# Paired mutations in a minibinder against Ferrimicrobium thymidylate kinase

The target was thymidylate kinase from Ferrimicrobium, an enzyme that phosphorylates dTMP to dTDP. Its site was a mostly helical, hydrophobic surface bordered by charged residues.

Target sequence: MLEGPDRVGKSTQVEQLAHLLRQRGRSVLVSREPGGDALGEAIRTMVLASHLDPWTEIFLFLAGRARHLDEVIEPALAHGELVLLDRYTPSTLVYQGAELGDEVVAELCSLPVFRTPELTIILDRELPLAELEASDRFESTGLAGWQVRRSRYLSFSHRFGWTTVSGEGSEEEVVLRLLDVLTAAGIIE

Starting binder, 66 residues: SIAYVQELFLLFYRDFIIPRGDKLNEESLKVTEQFAEKVKELEESDSPEEFRRFKAELREEFARHR

Computed backbone of the complex, before any changes:
């Protein structure tokens, strides 16, 4: 699965990685959380449109995750597909952990119904001031909030033994690093 | 304890979310908000007796929304 803060190029890299893997003859499913199925897309819409209390929000996200696993991910894995996820447990820890406490959220995400990915990658880069200032993107917590989330992703990566990959350089350079990591982990040849 | 929260989440998922399929509306959100509020109270109290009572109440409530 591929994770990281906003503006590190994660969505672009997921799609490019899927394209390259498919060119190598792999059956690849790309999905995201919240989303990936009808319930997950409804949850995504509701969370984006509403200000939900943190407990309500996490229960909706976790319900969507459980359903997404049952309806989308597990069937794909059973058919021999490689599954690339855009956000999973790392996002829940970084975003909901800040509101509810890291240990509470980590324990909730550790329920056996929530599959552990074979590989968790945190895509990381510094955000240039020019890119941030030129961004047309809505940002509710500003640069300081972004830096806190980045720091939290890196801290969890260290704690849980996830793989941090540099998002610096061209899109091609980054996707080649991702392929190298997948190869080193034995996910691909 | 967090063990109570985990068990209550599984009840919520299996008895409320699964039966509703893909339908998530304002009623579903309201039930979810009520569930979340009660779970928060129980997590703070950490009472086994309150946990068992609340779990039984939820099974009945979720059956009505099926």
């Amino acid at each position: 699965m591929l994770e990281g803060p906003d503006r590190v190029g994660k969505s672009t890299q997921v799609e490019q990685l899927a394209h390259l893997l498919r060119q190598r003859g792999r059956s690849v499913l790309v999905s995201r959380e919240p989303g990936g199925d009808a319930l997950g897309e409804a949850i995504r819409t509701m969370v984006l449109a509403s200000h939900l209390d943190p407990w309500t929000e996490i229960f909706l996200f976790l319900a969507g995750r459980a359903r997404h696993l049952d309806e989308v991910i597990e069937p794909a894995l059973a058919h021999g597909e490689l599954v690339l996820l855009d956000r999973y447990t790392p996002s829940t820890l970084v975003y909901q952990g800040a509101e509810l406490g890291d240990e509470v959220v980590a324990e909730l995400c550790s329920l056996p119904v929530f599959r552990t990915p074979e590989l968790t990658i945190i895509l990381d880069r510094e955000l240039p001031l020019a890119e941030l200032e030129a961004s047309d993107r809505f940002e509710s917590t500003g640069l300081a909030g972004w830096q806190v989330r980045r720091s939290r992703y890196l801290s969890f990566s260290h704690r849980f033994g996830w793989t941090t990959v540099s998002g610096e350089g061209s899109e091609e350079e980054v996707v080649l690093r991702l392929l190298d990591v997948l190869t080193a982990a034995g996910i691909i040849e | 304890s967090i063990a109570y929260v985990q068990e209550l989440f599984l009840l919520f998922y299996r008895d409320f979310i699964i039966p509703r399929g893909d339908k998530l509306n304002e009623e579903s959100l309201k039930v979810t908000e009520q569930f979340a509020e009660k779970v928060k109270e129980l997590e703070e109290s950490d009472s086994p007796e309150e946990f068992r009572r609340f779990k039984a109440e939820l099974r009945e409530e979720f059956a009505r929304h099926r």

All structures and binding outcomes here were predictions, with no affinity measurements behind them. Each design was made from, and compared with, the best one so far, called the incumbent. Mutations always refer to the binder.

## Design 1: L24F+E43L

Binder L24, in the loop after helix 1, lay against target L39, A42, I43 and M46, while E43 in binder helix 2 had no stable partner. The pair was predicted to boost binding and became the incumbent.

F24 touched target L39, M46 and L60, and L43 met target W55. Binder V39 also reached that tryptophan, and binder K40 formed a salt bridge with target D53. Either mutation may have helped by covering more nonpolar surface.

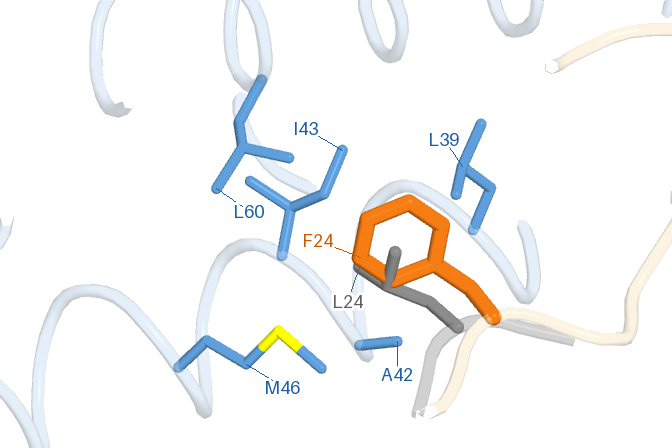
L24F beside target L39, A42, I43, M46 and L60, with the old side chain gray, the new one orange and target residues blue. Dashes in these pictures mark polar contacts in a single prediction; only those that persist from model to model count as bonds in the text.

## Design 2: Q6Y+F12Y

In binder helix 1, Q6 touched target L111 and hydrogen-bonded to the backbone of target E107, while F12 only grazed target F59 and A63. Predicted affinity was higher, and both mutations were carried forward.

Y6 gave up the hydrogen bond to lie along target L111, P112 and V113, and Y12 settled against target A63. These gains apparently outweighed contacts lost by binder I2 and V5.

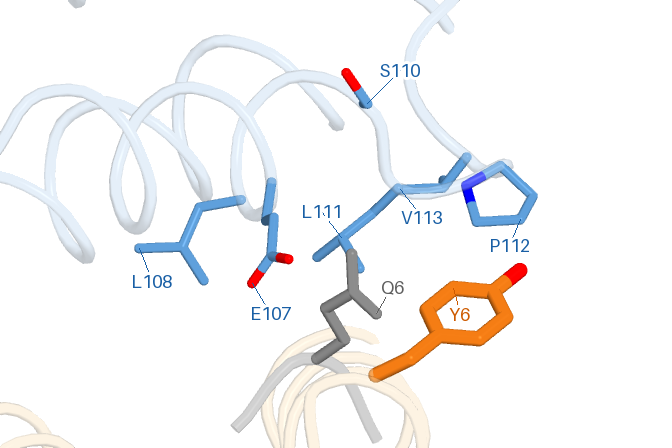
Q6Y with target E107, L111, P112 and V113.

## Design 3: Y13R+L29D

Y13 in binder helix 1 hydrogen-bonded to target D70 and the backbone of target A66 and R67. L29 in binder helix 2 touched target M46 and L52. By the model, this design was far less likely to bind, and the incumbent stood.

The binder could not be placed reliably, leaving no contacts to interpret. Plausibly, arginine could not reproduce the tyrosine's fit, or aspartate was costly beside nonpolar residues.

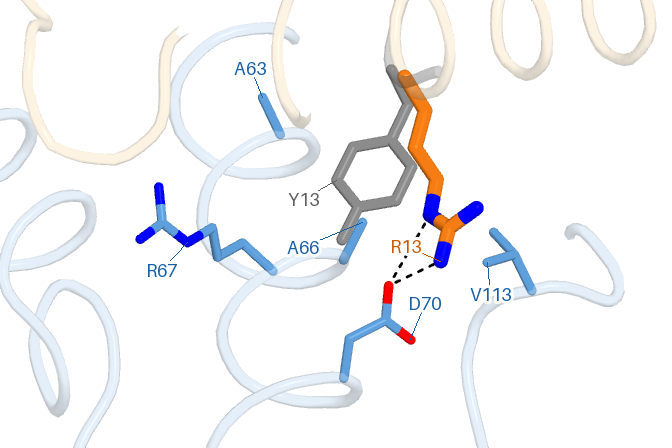
Y13R with target A63, A66, R67 and D70.

## Design 4: I2Y+A36P

Binder I2, at the start of helix 1, contacted target E107, and binder A36, in helix 2, contacted target W55. The mutations were predicted to diminish binding and were dropped.

Y2 touched target V104 instead, P36 met target D53 and W55, and binder Y6 and F9 both lost target V113. Proline lacks the backbone NH that a helix uses for hydrogen bonding, so it may have strained helix 2.

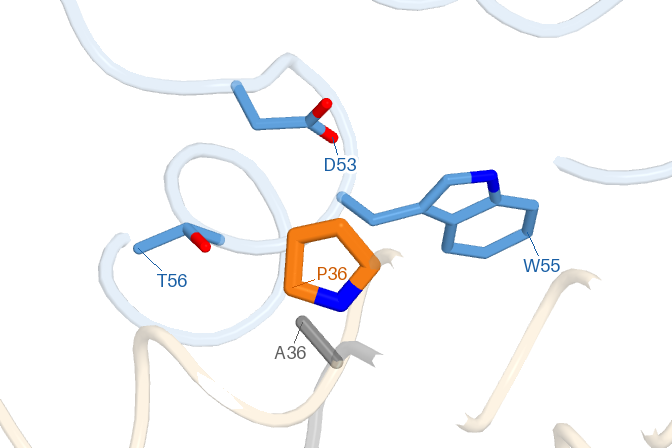
A36P near target D53, W55 and T56, with the old binder superimposed on the new pose.

## Design 5: F9Y+I17L

In binder helix 1, F9 sat among target F59, L62, A63, A66, V113 and F114, and I17 touched target A63. Predicted affinity was much lower, so neither change was kept.

Y9 hydrogen-bonded to the backbone of target L62 but lost A63 and A66. L17 kept target A63 and added a backbone hydrogen bond to target R67, whereas binder Y13 lost its own bond to that residue. The new bonds may not have repaid the cost of fitting a hydroxyl into a nonpolar pocket.

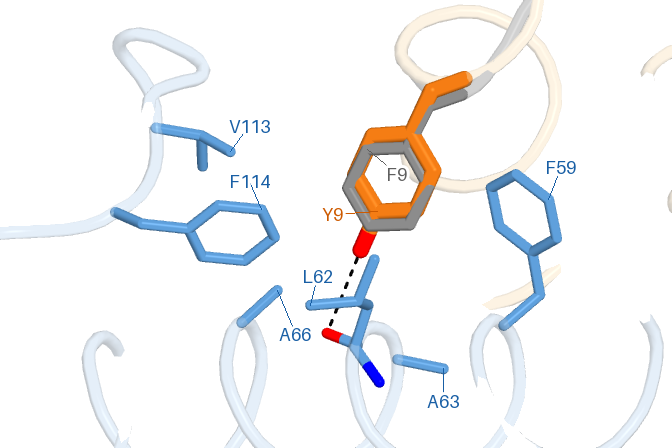
F9Y among target F59, L62, A63, A66, V113 and F114.

## Design 6: F9V+L29D

These mutations replaced binder F9, in the pocket around target F59 and F114, and binder L29, beside target M46 and L52. They were predicted to be severely damaging and were discarded.

No dependable binding arrangement emerged. That had also happened in design 3, casting suspicion on the shared L29D, although valine probably underfilled the pocket too.

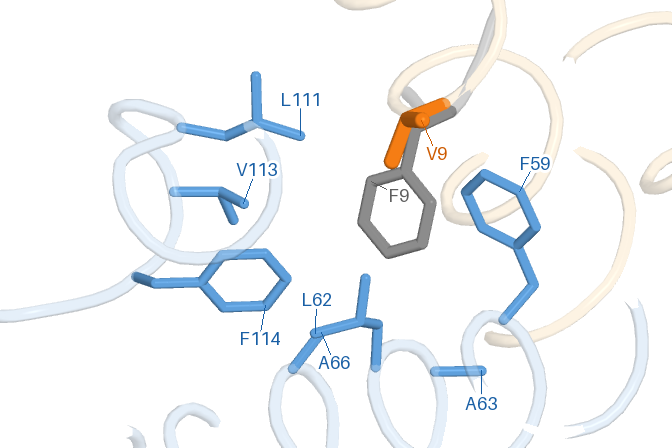
F9V, overlaid on the earlier design's pose, with target F59, L62, A63 and F114.

## Design 7: F9I+F35L

Binder F9 and F35, the latter in helix 2, both touched target F59, with F9 also filling the adjoining pocket. Replacing them was predicted to weaken binding greatly, and the incumbent remained.

L35 preserved its contact, but I9 reached only target F59. This suggested that a shorter, branched side chain could not span the pocket, without excluding a cost from F35L.

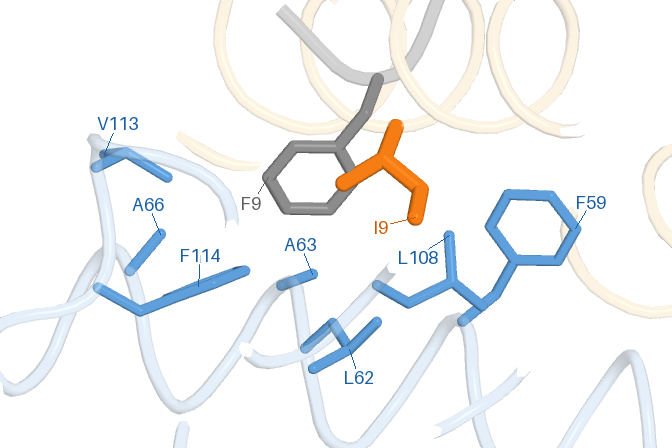
F9I with target F59, L62, A63 and F114.

## Design 8: Y6K+E61L

Binder Y6 lay along target L111, P112 and V113, while E61 in binder helix 3 made no lasting target contact. The combination was predicted to be advantageous and became the incumbent.

K6 kept target L111 and formed a salt bridge with target E107. Binder I2, V5 and F9 regained target L108, F59 and L111, respectively, though F9 lost target A66 and V113. The charge pairing offered a plausible explanation, but L61, still without a steady partner, could have acted through the binder's fold.

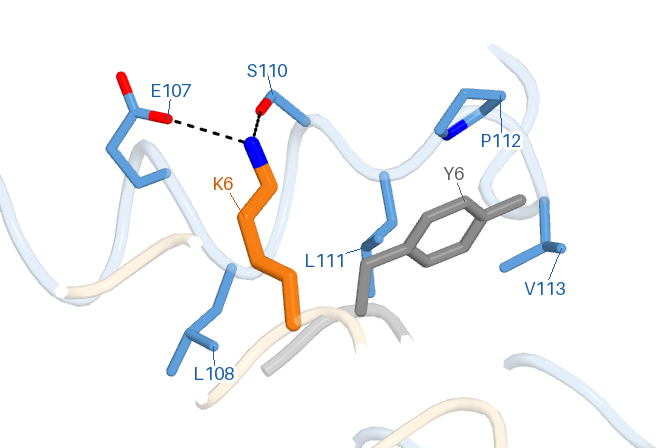
Y6K beside target E107, L111, P112 and V113.

## Design 9: F9Q+K40R

Binder F9 now touched target F59, L62, A63, L111 and F114. K40 in binder helix 2 paired with target D53 and leaned on target W55. Predicted affinity fell sharply, and the design was set aside.

R40 retained both interactions. Q9 hydrogen-bonded to the backbone of target L108 but lost L62, A63 and F114, making the polar residue in the pocket the likelier cause.

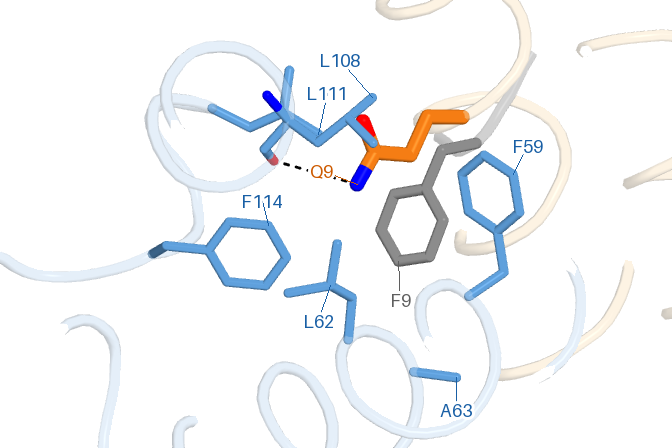
F9Q among target F59, L62, A63, L108, L111 and F114.

## Design 10: I17E+E33Q

Binder I17 rested on target A63, and E33 in binder helix 2 on target T56. The model rated this design far less likely to bind, and it was not retained.

E17 had no stable contact, and Q33 merely brushed target M46 and L60. Binder Y13 lost its hydrogen bonds to target A66 and D70, so a nonpolar residue at 17 may have helped seat the tyrosine one turn away.

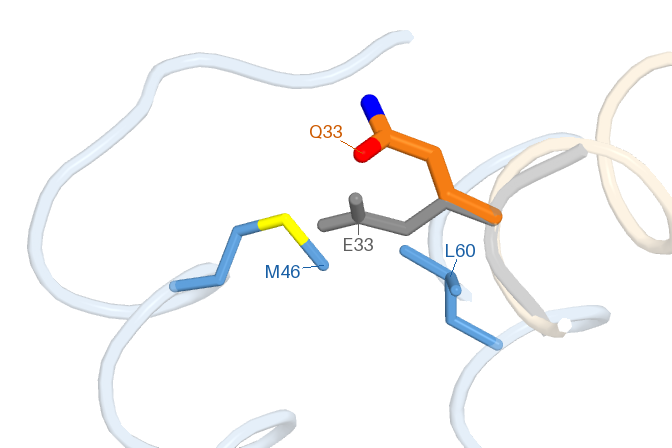
E33Q near target M46 and L60, with the old binder superimposed on the new pose.

## Design 11: E33R+A36L

Binder E33 and A36 both touched target T56, and A36 also met target W55 and F59. The pair was predicted to weaken binding and was rejected.

R33 only skimmed target S50, H51, L52 and T56. L36 kept both aromatic partners, but it and binder T32 lost target T56. The larger leucine may have held helix 2 slightly away from the surface.

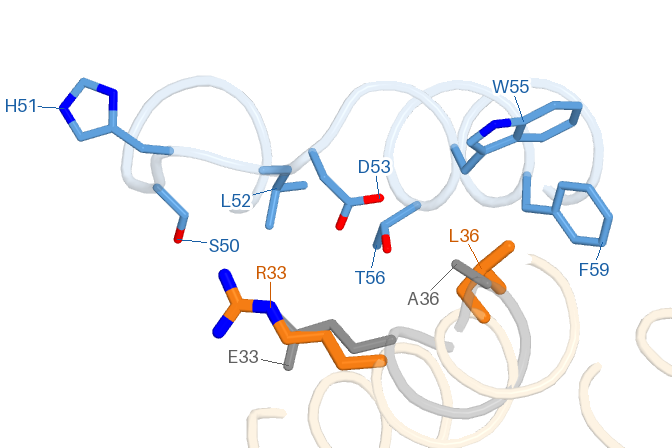
A36L and E33R with target L52, D53, W55, T56 and F59.

## Design 12: Y13I+K40Y

Binder Y13 hydrogen-bonded to target A66, R67 and D70, while binder K40 engaged target D53 and W55. Predicted affinity was far lower, leaving the incumbent in place.

I13 touched target A63 and A66, and Y40 stayed against target W55, but the hydrogen bonds and salt bridge were gone. Nonpolar contact alone seemed a poor substitute at these edges of the site.

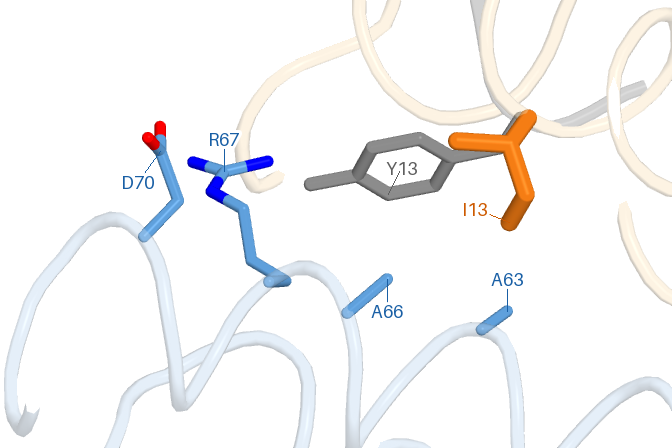
Y13I beside target A63, A66, R67 and D70.

## Design 13: D22L+F24Y

In the binder loop, D22 touched target A38 and formed a salt bridge with target R67, though it lay near the like-charged target E71. Binder F24 by now contacted target L39, A42, I43, M46 and L60. The mutations were predicted to diminish binding markedly and were not kept.

L22 retained only target A38, and Y24 lost target A42 and I43. The salt bridge may have been worth more than relief from repulsion, and the added hydroxyl may have suited the hydrophobic patch poorly.

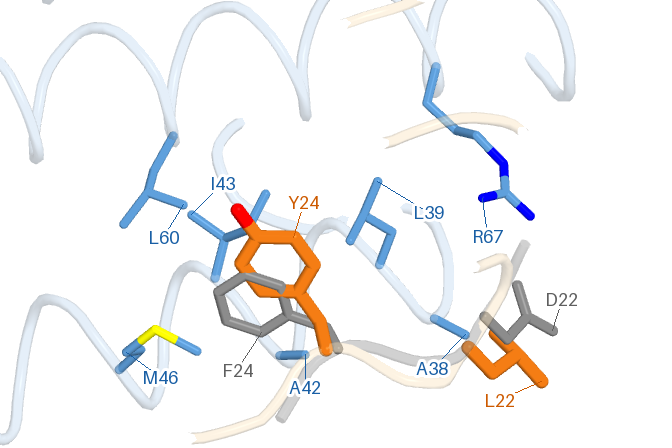
F24Y and D22L with target A38, L39, M46, L60 and R67.

## Design 14: F9M+F24D

Binder F9 filled the pocket by target F59 and F114, and binder F24 covered the patch around target L39 and M46. Their replacement was predicted to be highly damaging, and the incumbent stayed.

The binder shifted on the target. M9 touched target F59, L108 and L111, while D24 found no steady partner. A carboxylate probably could not anchor the loop on nonpolar surface, and flexible methionine may have held helix 1 less firmly.

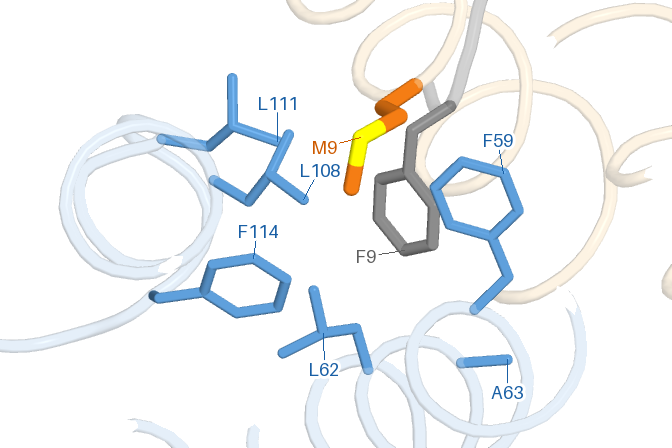
F9M with target F59, L62, L108, L111 and F114.

## Design 15: F9G+I17M

Binder F9 occupied its pocket and shared target A63 with binder I17. This design was much less likely to bind, by the model, and was discarded.

M17 kept target A63, but G9 made only a glancing contact with target L111. Glycine presumably left the pocket unfilled and may also have loosened the helix.

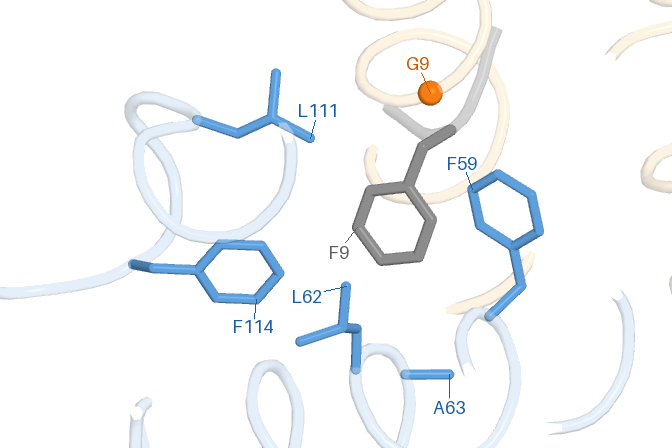
F9G among target F59, L62, A63, L111 and F114.

## Design 16: L10N+K40N

L10 in binder helix 1 lay against target L111 and V113, and binder K40 contacted target D53 and W55. Predicted affinity was lower, and neither mutation was adopted.

N10 scarcely reached target L111, while N40 kept target W55 without the salt bridge. Losing either the hydrophobic contact or the charge pair could have accounted for the decline.

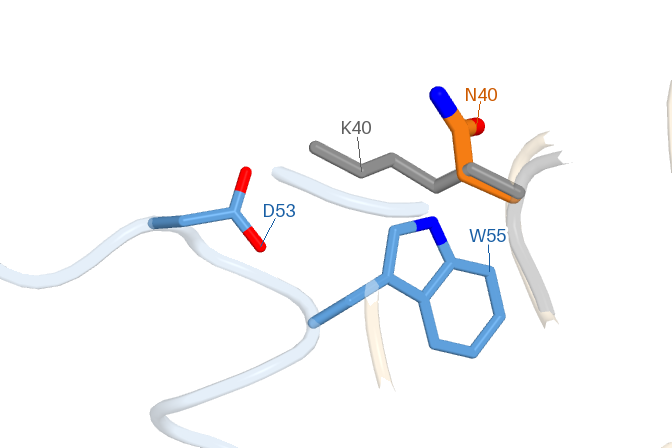
K40N beside target D53 and W55.

## Design 17: F9L+L29A

Binder F9 touched target F59, L62, A63, L111 and F114, and binder L29 touched target M46. The smaller side chains were predicted to weaken binding substantially, so the incumbent was retained.

L9 kept only target F59 and L111, A29 hardly reached target M46, and binder Y13 lost target R67. Hydrophobicity without sufficient size appeared inadequate at one or both positions.

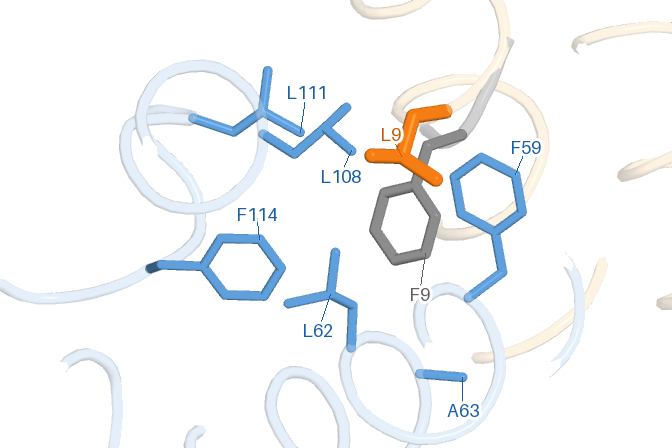
F9L with target F59, L62, A63, L111 and F114.

## Final design and what the predictions favored

Design 8 was the best overall, with far higher predicted affinity than the start and a confidently modelled interface. Relative to the starting binder, it carried Q6K+F12Y+L24F+E43L+E61L.

Final sequence: SIAYVKELFLLYYRDFIIPRGDKFNEESLKVTEQFAEKVKELLESDSPEEFRRFKAELRELFARHR

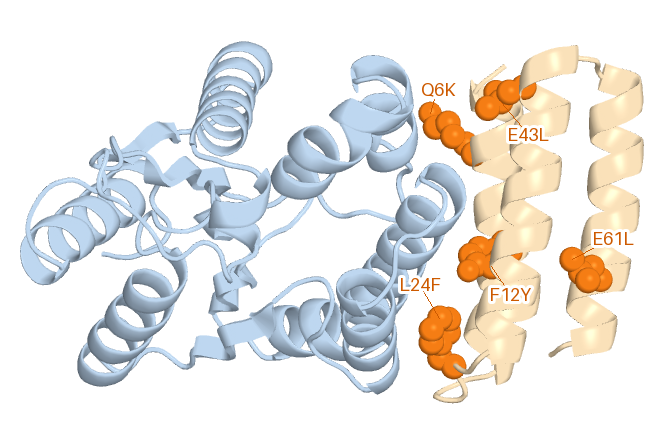
The final complex, with the target pale blue, the binder pale orange and side chains that differ from the start as orange spheres.

Because mutations came in pairs, preferences at single positions remained inferences. The predictions favored an interface built on three aromatic binder residues: F9 in the pocket by target F59 and F114, Y13 hydrogen-bonding to target A66, R67 and D70, and F24 on the patch around target M46. Nonpolar binder L10, I17, L29 and L43 surrounded them, with a small A36 where helix 2 passed target W55 and T56. At the rim, binder K6, D22 and K40 complemented the charges of target E107, R67 and D53, respectively.

The predictions disfavored every design that replaced binder F9, even with tyrosine or leucine. They also argued against acidic residues at binder positions 17, 24 and 29, proline or a bulky residue at 36, and giving up the hydrogen bonds of Y13 or the salt bridges of D22 and K40.